The starting design was an 83-residue helical minibinder that lay with its third helix along a helical stretch of the target, an HTH HARE-type domain-containing protein from Acidobacteriota. Every structure and binding outcome here was computed, and none was measured.

Target sequence: MRPIDRYDIGHVQEVIRQAHDELRQLMQQRAEIMKRIGTVKQTISGLANLFGDGVLNDELMELVDRKSNGRQPGFTKACRMILMESGRAMNSRDICDYFQEKLPDLLARHKDPMASVTTVLNRLVEYGEAEAVMSNGRRAWRWVADVPSSPTTGDQVGLVS

Starting binder sequence: MSLRERVAALARKVRRQASEMARTSDDPSDRRFASNAAAVIDIIIKQIPRVGERRLRLMGDLLGDLHKLFGQLKKAAAARRAQ

Predicted starting complex, target first:
């Protein structure tokens, strides 16, 4: 057996420890970015609260999770919730099937529900909330588990987050 | 101090913060944001004497969020210079 086929477990453990430290740093950087995203979303919402929802277009209304007319979750929020709660990759048909079973009134507002769902899912990818994957040769989407729902984590004075 | 006085003081503090960034930041995007934020804060300042308690609280919340956002932009700029 050649010397390079033997390994010192101490060297392997050291590489693992150094990789773990890098992972911690990356997780901390991600948390800081999510905090900044939250502050920006709160600022946008605060401007709408003060100057009226008319300052936001439909895309911004959905991005900061504001309800048009305030009656039920919008189509985009519903797509987000379905994808998040499923815990798996879903294609546009899977999401449309869920809509037909559980939320048919939201589907009824769209001429082409498959196209509308696909548009929303691609937008979620653009904003980093979901990722596109391949499942059995077909495009599907999966929720990115670490996107924050609250912008205020770690902003409080005197608290360590 | 009254709520109105507290909101006015916060508005002046954040307004100075915006002016400083608009004049001194190395990042053109930050300067543009700061200039537009300053214009929004000027609108708020004009309205402070004219609005009731509910809108004063909304103004205070927004100004607090802007203060945090300016702090974040300044920290990011400092991190870029240290590299």
């Amino acid at each position: 057996m050649r010397p390079i086929d033997r390994y010192d477990i101490g060297h392997v453990q050291e590489v693992i420890r150094q990789a773990h430290d890098e992972l911690r740093q990356l997780m901390q950087q991600r948390a800081e970015i999510m905090k900044r995203i939250g502050t920006v979303k709160q600022t946008i919402s605060g401007l709408a609260n003060l100057f009226g929802d008319g300052v936001l277009n439909d895309e911004l209304m959905e991005l900061v999770d504001r309800k048009s007319n305030g009656r039920q979750p919008g189509f985009t929020k519903a797509c987000r919730m379905i994808l998040m709660e499923s815990g798996r990759a879903m294609n546009s048909r899977d999401i449309c099937d869920y809509f037909q079973e559980k939320l048919p009134d939201l589907l009824a507002r769209h001429k082409d529900p498959m196209a509308s769902v696909t548009t929303v899912l691609n937008r979620l990818v653009e904003y980093g909330e979901a990722e596109a994957v391949m499942s059995n040769g077909r495009r599907a989407w999966r929720w990115v588990a670490d996107v924050p729902s609250s912008p205020t984590t770690g902003d409080q004075v005197g608290l360590v987050s | 101090m009254s709520l109105r006085e507290r909101v006015a003081a916060l508005a002046r503090k954040v307004r100075r913060q915006a002016s400083e960034m608009a004049r001194t930041s190395d990042d053109p995007s930050d300067r543009r944001f700061a200039s537009n934020a300053a214009a929004v804060i000027d609108i708020i300042i004009k309205q402070i004497p004219r609005v009731g308690e509910r809108r004063l609280r909304l103004m205070g919340d927004l100004l607090g969020d802007l203060h945090k956002l300016f702090g974040q932009l300044k920290k990011a700029a400092a991190a870029r210079r240290a590299q």

On the binder's second helix, Val40 and Ile43 rested against target Phe51, and Ile44 against target Leu50. From the third helix, Arg55, Leu58 and Met59 met target Asn49 and Leu50, while Leu62 covered target Gly46 and Leu47. Further along, binder Asp65, Leu66 and Gln72 faced the target between Arg36 and Thr43.

The p.Ile43Asn/p.Asp65Glu/p.Leu66Thr/p.Gln72Gly variant was built from the starting design and was predicted to be a much weaker binder. It had no reliable pose. The mutations made two greasy contacts polar, lengthened an acid beside target Gln42 and Thr43, and removed the side chain that hydrogen-bonded to target Thr39. Any could have contributed, and none was kept.

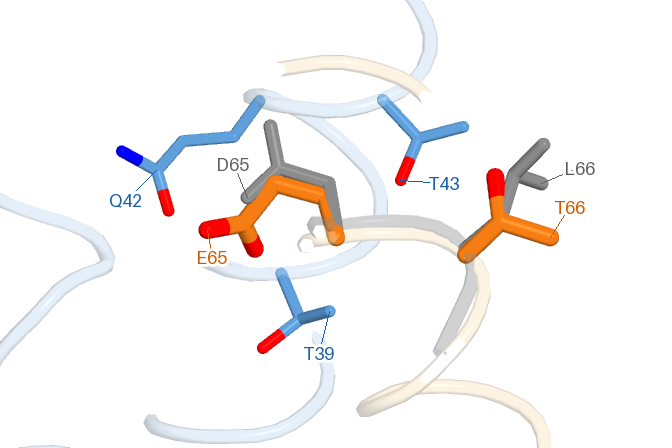
Binder p.Asp65Glu/p.Leu66Thr laid onto the earlier pose by target Thr39, Gln42 and Thr43, with old side chains gray, new ones orange and target residues blue. Here and below, any dashes link polar atoms that lie close in one sampled model; the discussion ignores those that don't recur across predictions.

All told, p.Ala37Met/p.Asp65Ser was predicted to bind more strongly, and it became the current lead. Ser65 kept the aspartate's packing against target Gln42 and Thr43 and added a hydrogen bond to Thr43, so a small, neutral side chain may suit this uncharged patch. However, binder residue 37, though without steady contact, changed too, and the pose shifted, taking binder Ile43 off target Phe51. Neither mutation could be credited alone.

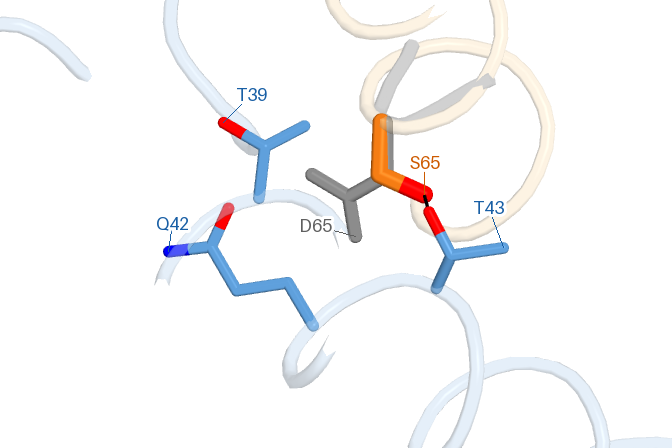
Binder p.Asp65Ser by target Thr39, Gln42 and Thr43, with the old binder laid onto the new pose.

With p.Leu66Tyr/p.Leu69Tyr present, the binder's hold was expected to loosen greatly, and the pair was dropped. Leu66 had packed against target Thr43, and Leu69 against target Arg36 and Thr39. No dependable pose emerged, perhaps because two aromatic rings crowded the space between the helices.

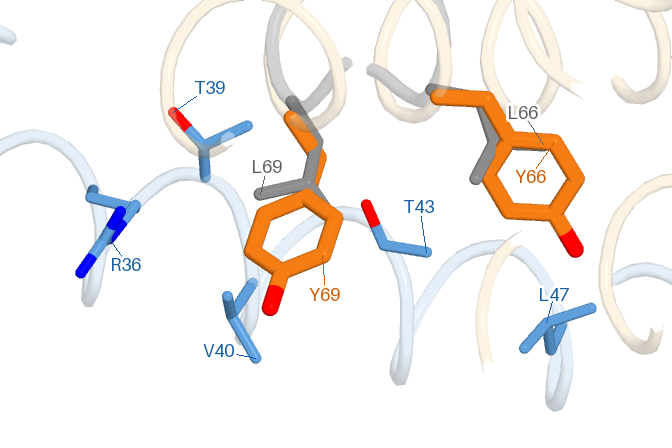
Binder p.Leu66Tyr/p.Leu69Tyr laid onto the earlier pose by target Arg36, Thr39, Val40, Thr43 and Leu47.

The p.Leu3His/p.Arg6Leu variant, built from the current lead, was predicted to be neither stronger nor weaker and was set aside. Although the pose moved, neither first-helix position touched the target steadily before or after.

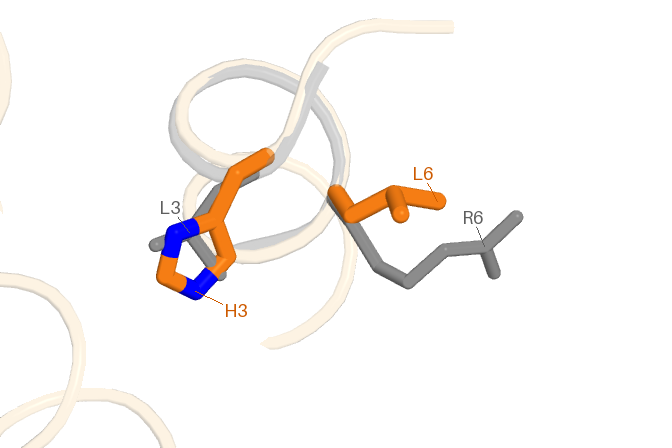
Binder p.Leu3His/p.Arg6Leu, with the old binder laid onto the new pose and no target residue close enough to draw.

Overall, p.Val40Thr/p.Ile44Phe/p.Lys68His/p.Lys75Tyr was modelled as binding more weakly and was not retained. In a shifted pose, Phe44 reached both Leu50 and Phe51 of the target, His68 hydrogen-bonded to target Thr39 and the Tyr127 backbone, and the first helix gained contacts. But binder residue 40 left target Phe51, Ser65 lost its hydrogen bond, and Tyr75 traded a salt bridge with target Glu32 for packing on target Leu159. The new contacts apparently did not repay the losses.

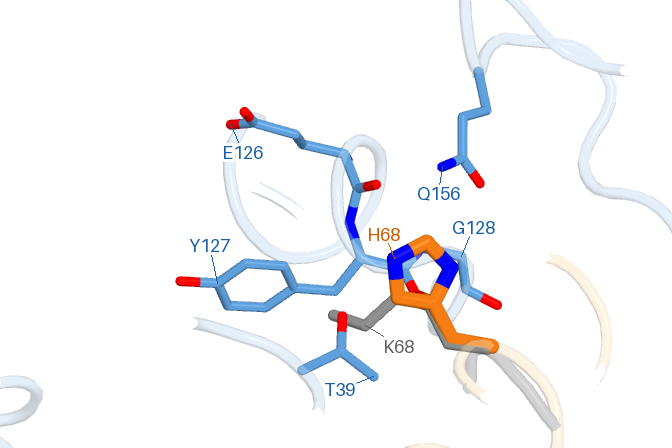
Binder p.Lys68His by target Thr39, Glu126, Tyr127, Gly128 and Gln156, with the old binder laid onto the new pose.

Given p.Leu3Met/p.Lys68Glu, the predicted grip stayed about the same, so the current lead stood. Lys68 had only grazed target Thr39 and Gln42, whereas Glu68, in a shifted pose, packed on Thr39 and formed a salt bridge with target Lys35. Binder residue 3 stayed out of steady contact. Exposed charge pairs compete with water, which may explain the lack of gain.

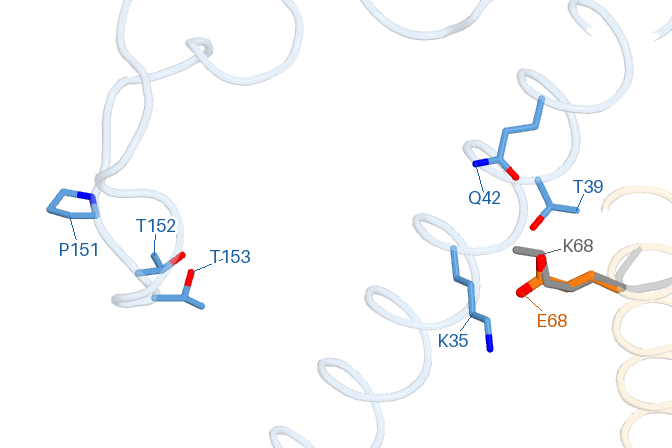
Binder p.Lys68Glu by target Lys35, Thr39, Gln42, Pro151, Thr152 and Thr153.

Made from the current lead, p.Val40Glu/p.Arg55Gly/p.Leu73Val/p.Lys75Leu was computed to be far weaker and was discarded. It found no trustworthy pose. It put an acid where valine had met target Phe51, removed Arg55's hydrogen bond to the target's Leu50 backbone, and eliminated the salt bridge to target Glu32. Leu73 had merely brushed target Arg36, making it a less likely cause.

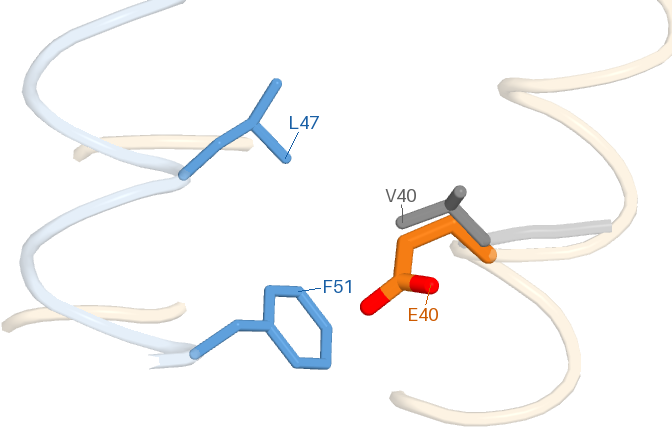
Binder p.Val40Glu laid onto the earlier pose by target Leu47 and Phe51.

On balance, p.Leu3Arg/p.Ile44Thr/p.Leu69Lys/p.Gln72Tyr was predicted to bind about equally and was not adopted. Thr44 and Lys69 made only glancing contacts where their predecessors had packed, and Tyr72 lay against target Arg36 and Thr39 without glutamine's hydrogen bond. Arg3 made no steady contact. As the pose shifted, binder Leu66 and Lys75 lost their partners, but Lys68 reached target Ala145 and Asp146, possibly compensating.

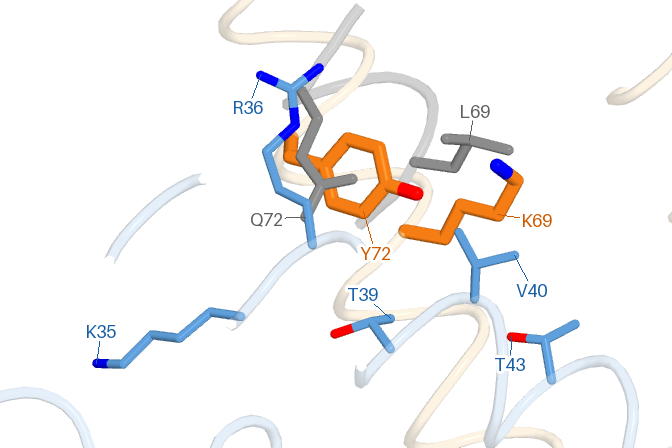
Binder p.Leu69Lys/p.Gln72Tyr by target Lys35, Arg36, Thr39, Val40 and Thr43.

With p.Val51Ala/p.Gly60Arg/p.Ala77Gly/p.Ala79Lys in place, the hold was expected to tighten greatly, and all four mutations joined the current lead. None of these loop and third-helix positions touched the target steadily, before or after. The pose shifted, however: binder Arg55 now packed against target Leu50, and Lys68 gained a hydrogen bond to the target's Ala145 backbone and a salt bridge with its Asp146. The effect was presumably indirect, and the contacts did not reveal which mutation mattered.

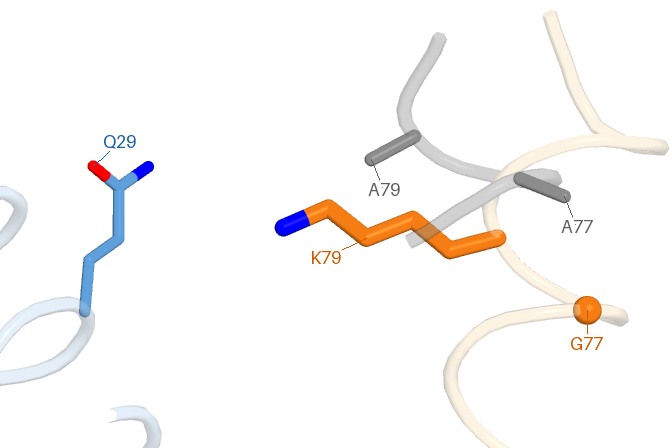
Binder p.Ala77Gly/p.Ala79Lys with target Gln29.

The p.Met59Val/p.Leu62Gln variant came from this new lead and was predicted to be much the weaker binder, so it was dropped. No credible pose remained. Met59 had packed on target Leu50, and Leu62 across target Thr43, Gly46 and Leu47. Glycine leaves a shallow hollow on a helix that leucine can fill, and a polar amide probably suited it poorly, though the shorter valine may also have hurt.

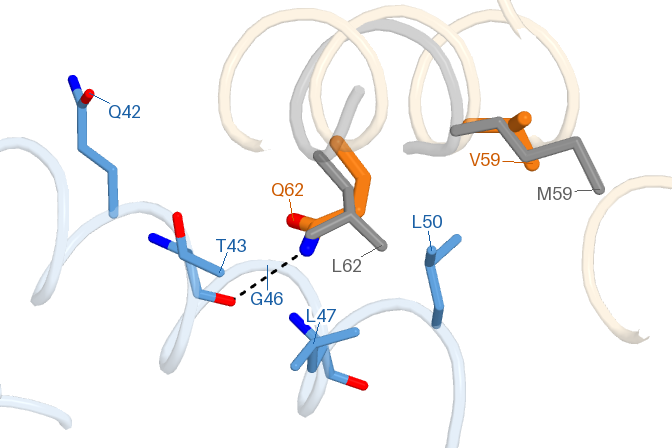
Binder p.Met59Val/p.Leu62Gln by target Gln42, Thr43, Gly46, Leu47 and Leu50.

Taken together, p.Ser65Asn/p.Leu66Ile left predicted binding essentially unchanged and was not carried forward. Asn65 still packed on target Gln42 but lost serine's contact and hydrogen bond with target Thr43, which Ile66 only skimmed. That hydrogen bond thus seemed dispensable in this design.

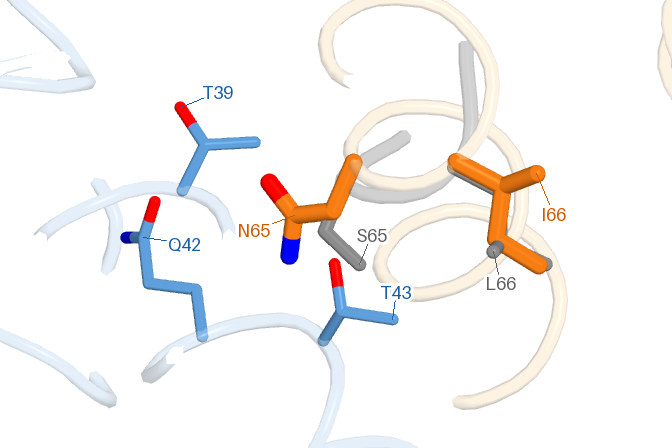
Binder p.Ser65Asn/p.Leu66Ile by target Thr39, Gln42 and Thr43.

Once p.Val40Ala/p.Leu62Arg was introduced, the modelled grip loosened sharply, and the current lead stayed. The variant could not be placed reliably. Alanine offered less surface to target Phe51, while arginine brought a long, charged side chain to the nonpolar patch at target Gly46 and Leu47, where burying it would likely be costly.

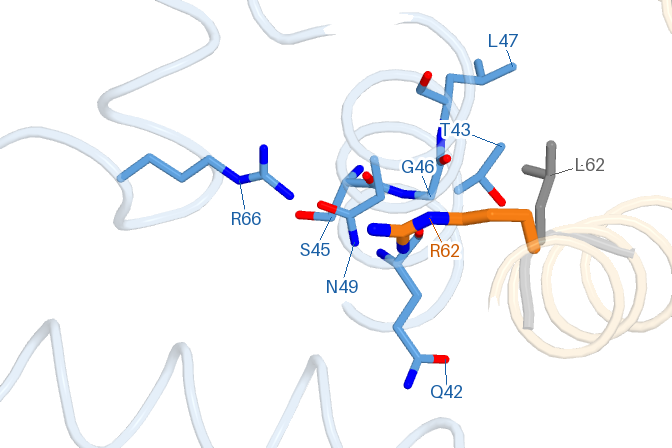
Binder p.Leu62Arg laid onto the earlier pose by target Gln42, Thr43, Ser45, Gly46, Leu47, Asn49 and Arg66.

Built on the current lead, p.Met59Ile/p.Leu62Lys/p.Leu66Tyr/p.Lys75Thr was predicted to be far weaker and was rejected. It too lacked a dependable pose. A charge again replaced binder Leu62, but the variant also altered the packing on target Leu50, put a ring against target Thr43 and removed the salt bridge to target Glu32, so the blame could not be divided.

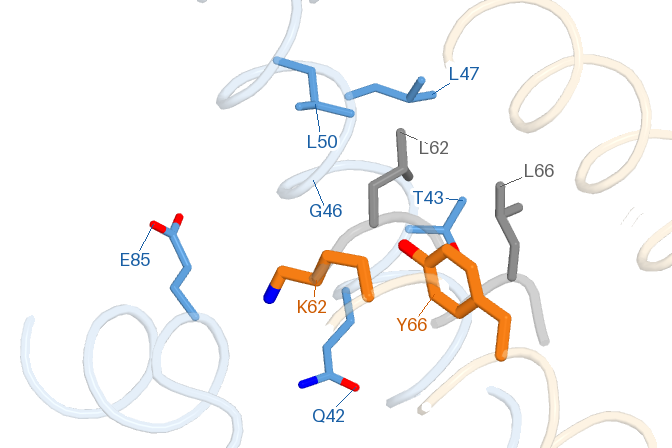
Binder p.Leu62Lys/p.Leu66Tyr by target Gln42, Thr43, Gly46, Leu47, Leu50 and Glu85.

In sum, p.Leu66Arg/p.Lys68Arg was computed to bind much more weakly and was not kept. Arg66 still packed on target Thr43, and Arg68 preserved lysine's bonds to target Gln42, Ala145 and Asp146. The pose shifted, giving binder Leu62 and Leu69 extra contacts while Gln72 stopped packing on target Thr39. These changes hardly explained so large a drop, although partly burying a charge at binder position 66 may have contributed.

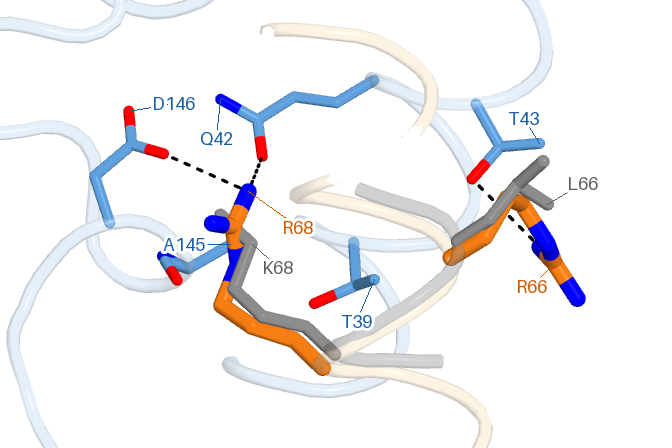
Binder p.Leu66Arg/p.Lys68Arg by target Thr39, Gln42, Thr43, Ala145 and Asp146.

With p.Ile44Tyr/p.Leu62Tyr, the hold was expected to slacken greatly, and the pair was discarded. No convincing pose was found. Tyrosines replaced the compact side chains against target Leu50 and over target Gly46, suggesting that shape mattered here as well as polarity.

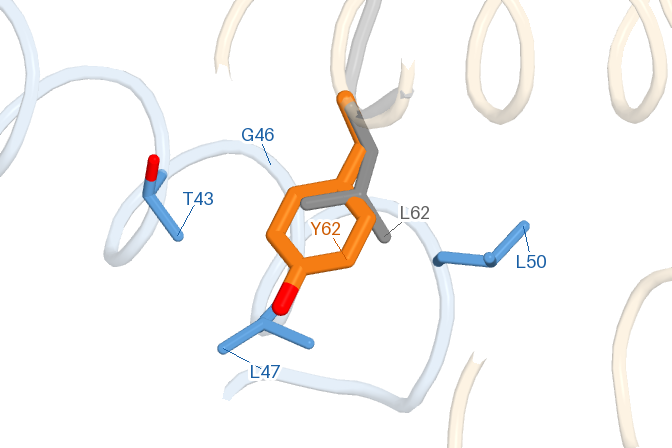
Binder p.Leu62Tyr laid onto the earlier pose by target Thr43, Gly46, Leu47 and Leu50.

The p.Leu58His/p.Met59Trp variant, also made from the current lead, was predicted to be much weaker and was dropped. Leu58 had rested on target Asn49, and Met59 on target Leu50. Rigid rings may have fitted this turn of helix less readily, but without a reliable pose that remained conjecture.

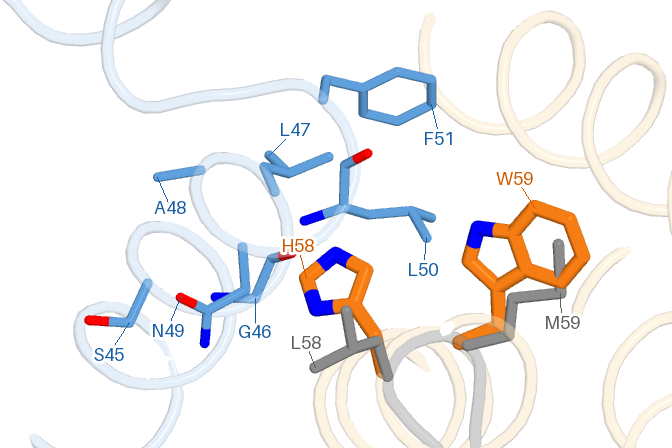
Binder p.Leu58His/p.Met59Trp laid onto the earlier pose by target Ser45 through Phe51.

All told, p.Ile44Ala/p.Arg55Gln/p.Lys68Asp/p.Leu69Ile was modelled as binding far more weakly, leaving the current lead in place. Its pose was uncertain. Shortening binder residues 44 and 55 probably thinned the contact around target Leu50, and Asp68 put a negative charge where lysine had paired with target Asp146. Leu69 had made only light contact. An acid at binder position 68 had been tolerated earlier, but before that pairing formed.

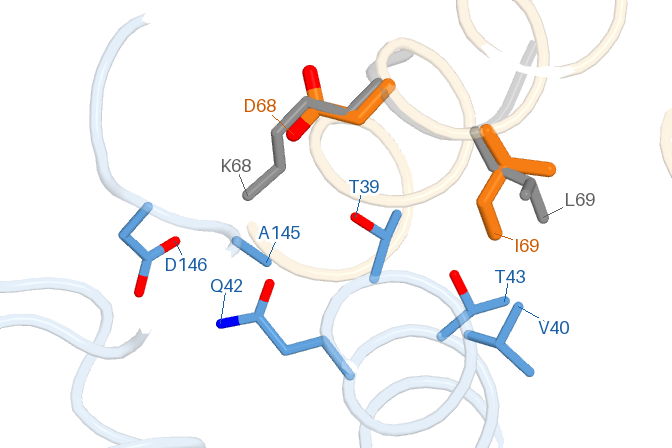
Binder p.Lys68Asp/p.Leu69Ile laid onto the earlier pose by target Thr39, Val40, Gln42, Thr43, Ala145 and Asp146.

The best design overall carried p.Ala37Met/p.Val51Ala/p.Gly60Arg/p.Asp65Ser/p.Ala77Gly/p.Ala79Lys. It had a confidently modelled interface and was predicted to bind far more strongly than the start.

Final binder sequence: MSLRERVAALARKVRRQASEMARTSDDPSDRRFASNMAAVIDIIIKQIPRAGERRLRLMRDLLGSLHKLFGQLKKAGAKRRAQ

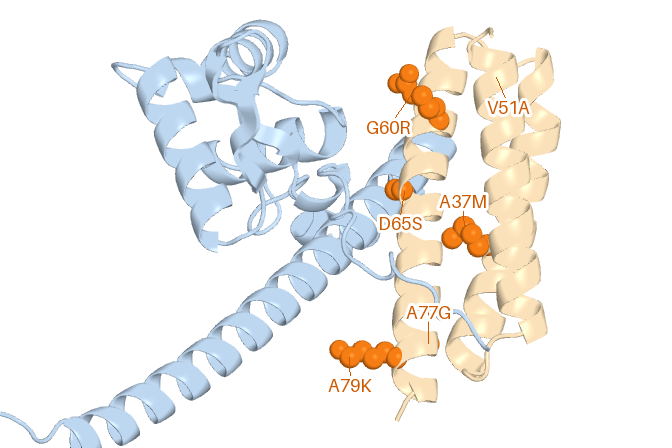
The whole final complex, with the target pale blue, the binder pale orange and side chains that differ from the start as orange spheres.

For this target, the predictions favored moderately sized hydrophobic side chains along its helix: binder Val40 on target Phe51, Ile44 and Met59 on target Leu50, Leu58 on target Asn49, Leu62 over target Gly46 and Leu47, and leucine or isoleucine at binder position 66 by target Thr43. Beside these, they favored a small, neutral polar residue at binder position 65. The best design also paired binder Arg55 with the target's Leu50 backbone, Lys68 with target Gln42, Ala145 and Asp146, Gln72 with target Thr39, and Lys75 with target Glu32, though the last two bonds could be lost in a variant that fared about as well as its parent.

The predictions disfavored variants with charges or bulky rings at binder positions 62 and 66, and every variant that replaced Val40, Met59 or Leu62 fared worse, always with other mutations alongside. They also favored exploring positions outside the interface, where one set of changes brought the largest predicted gain.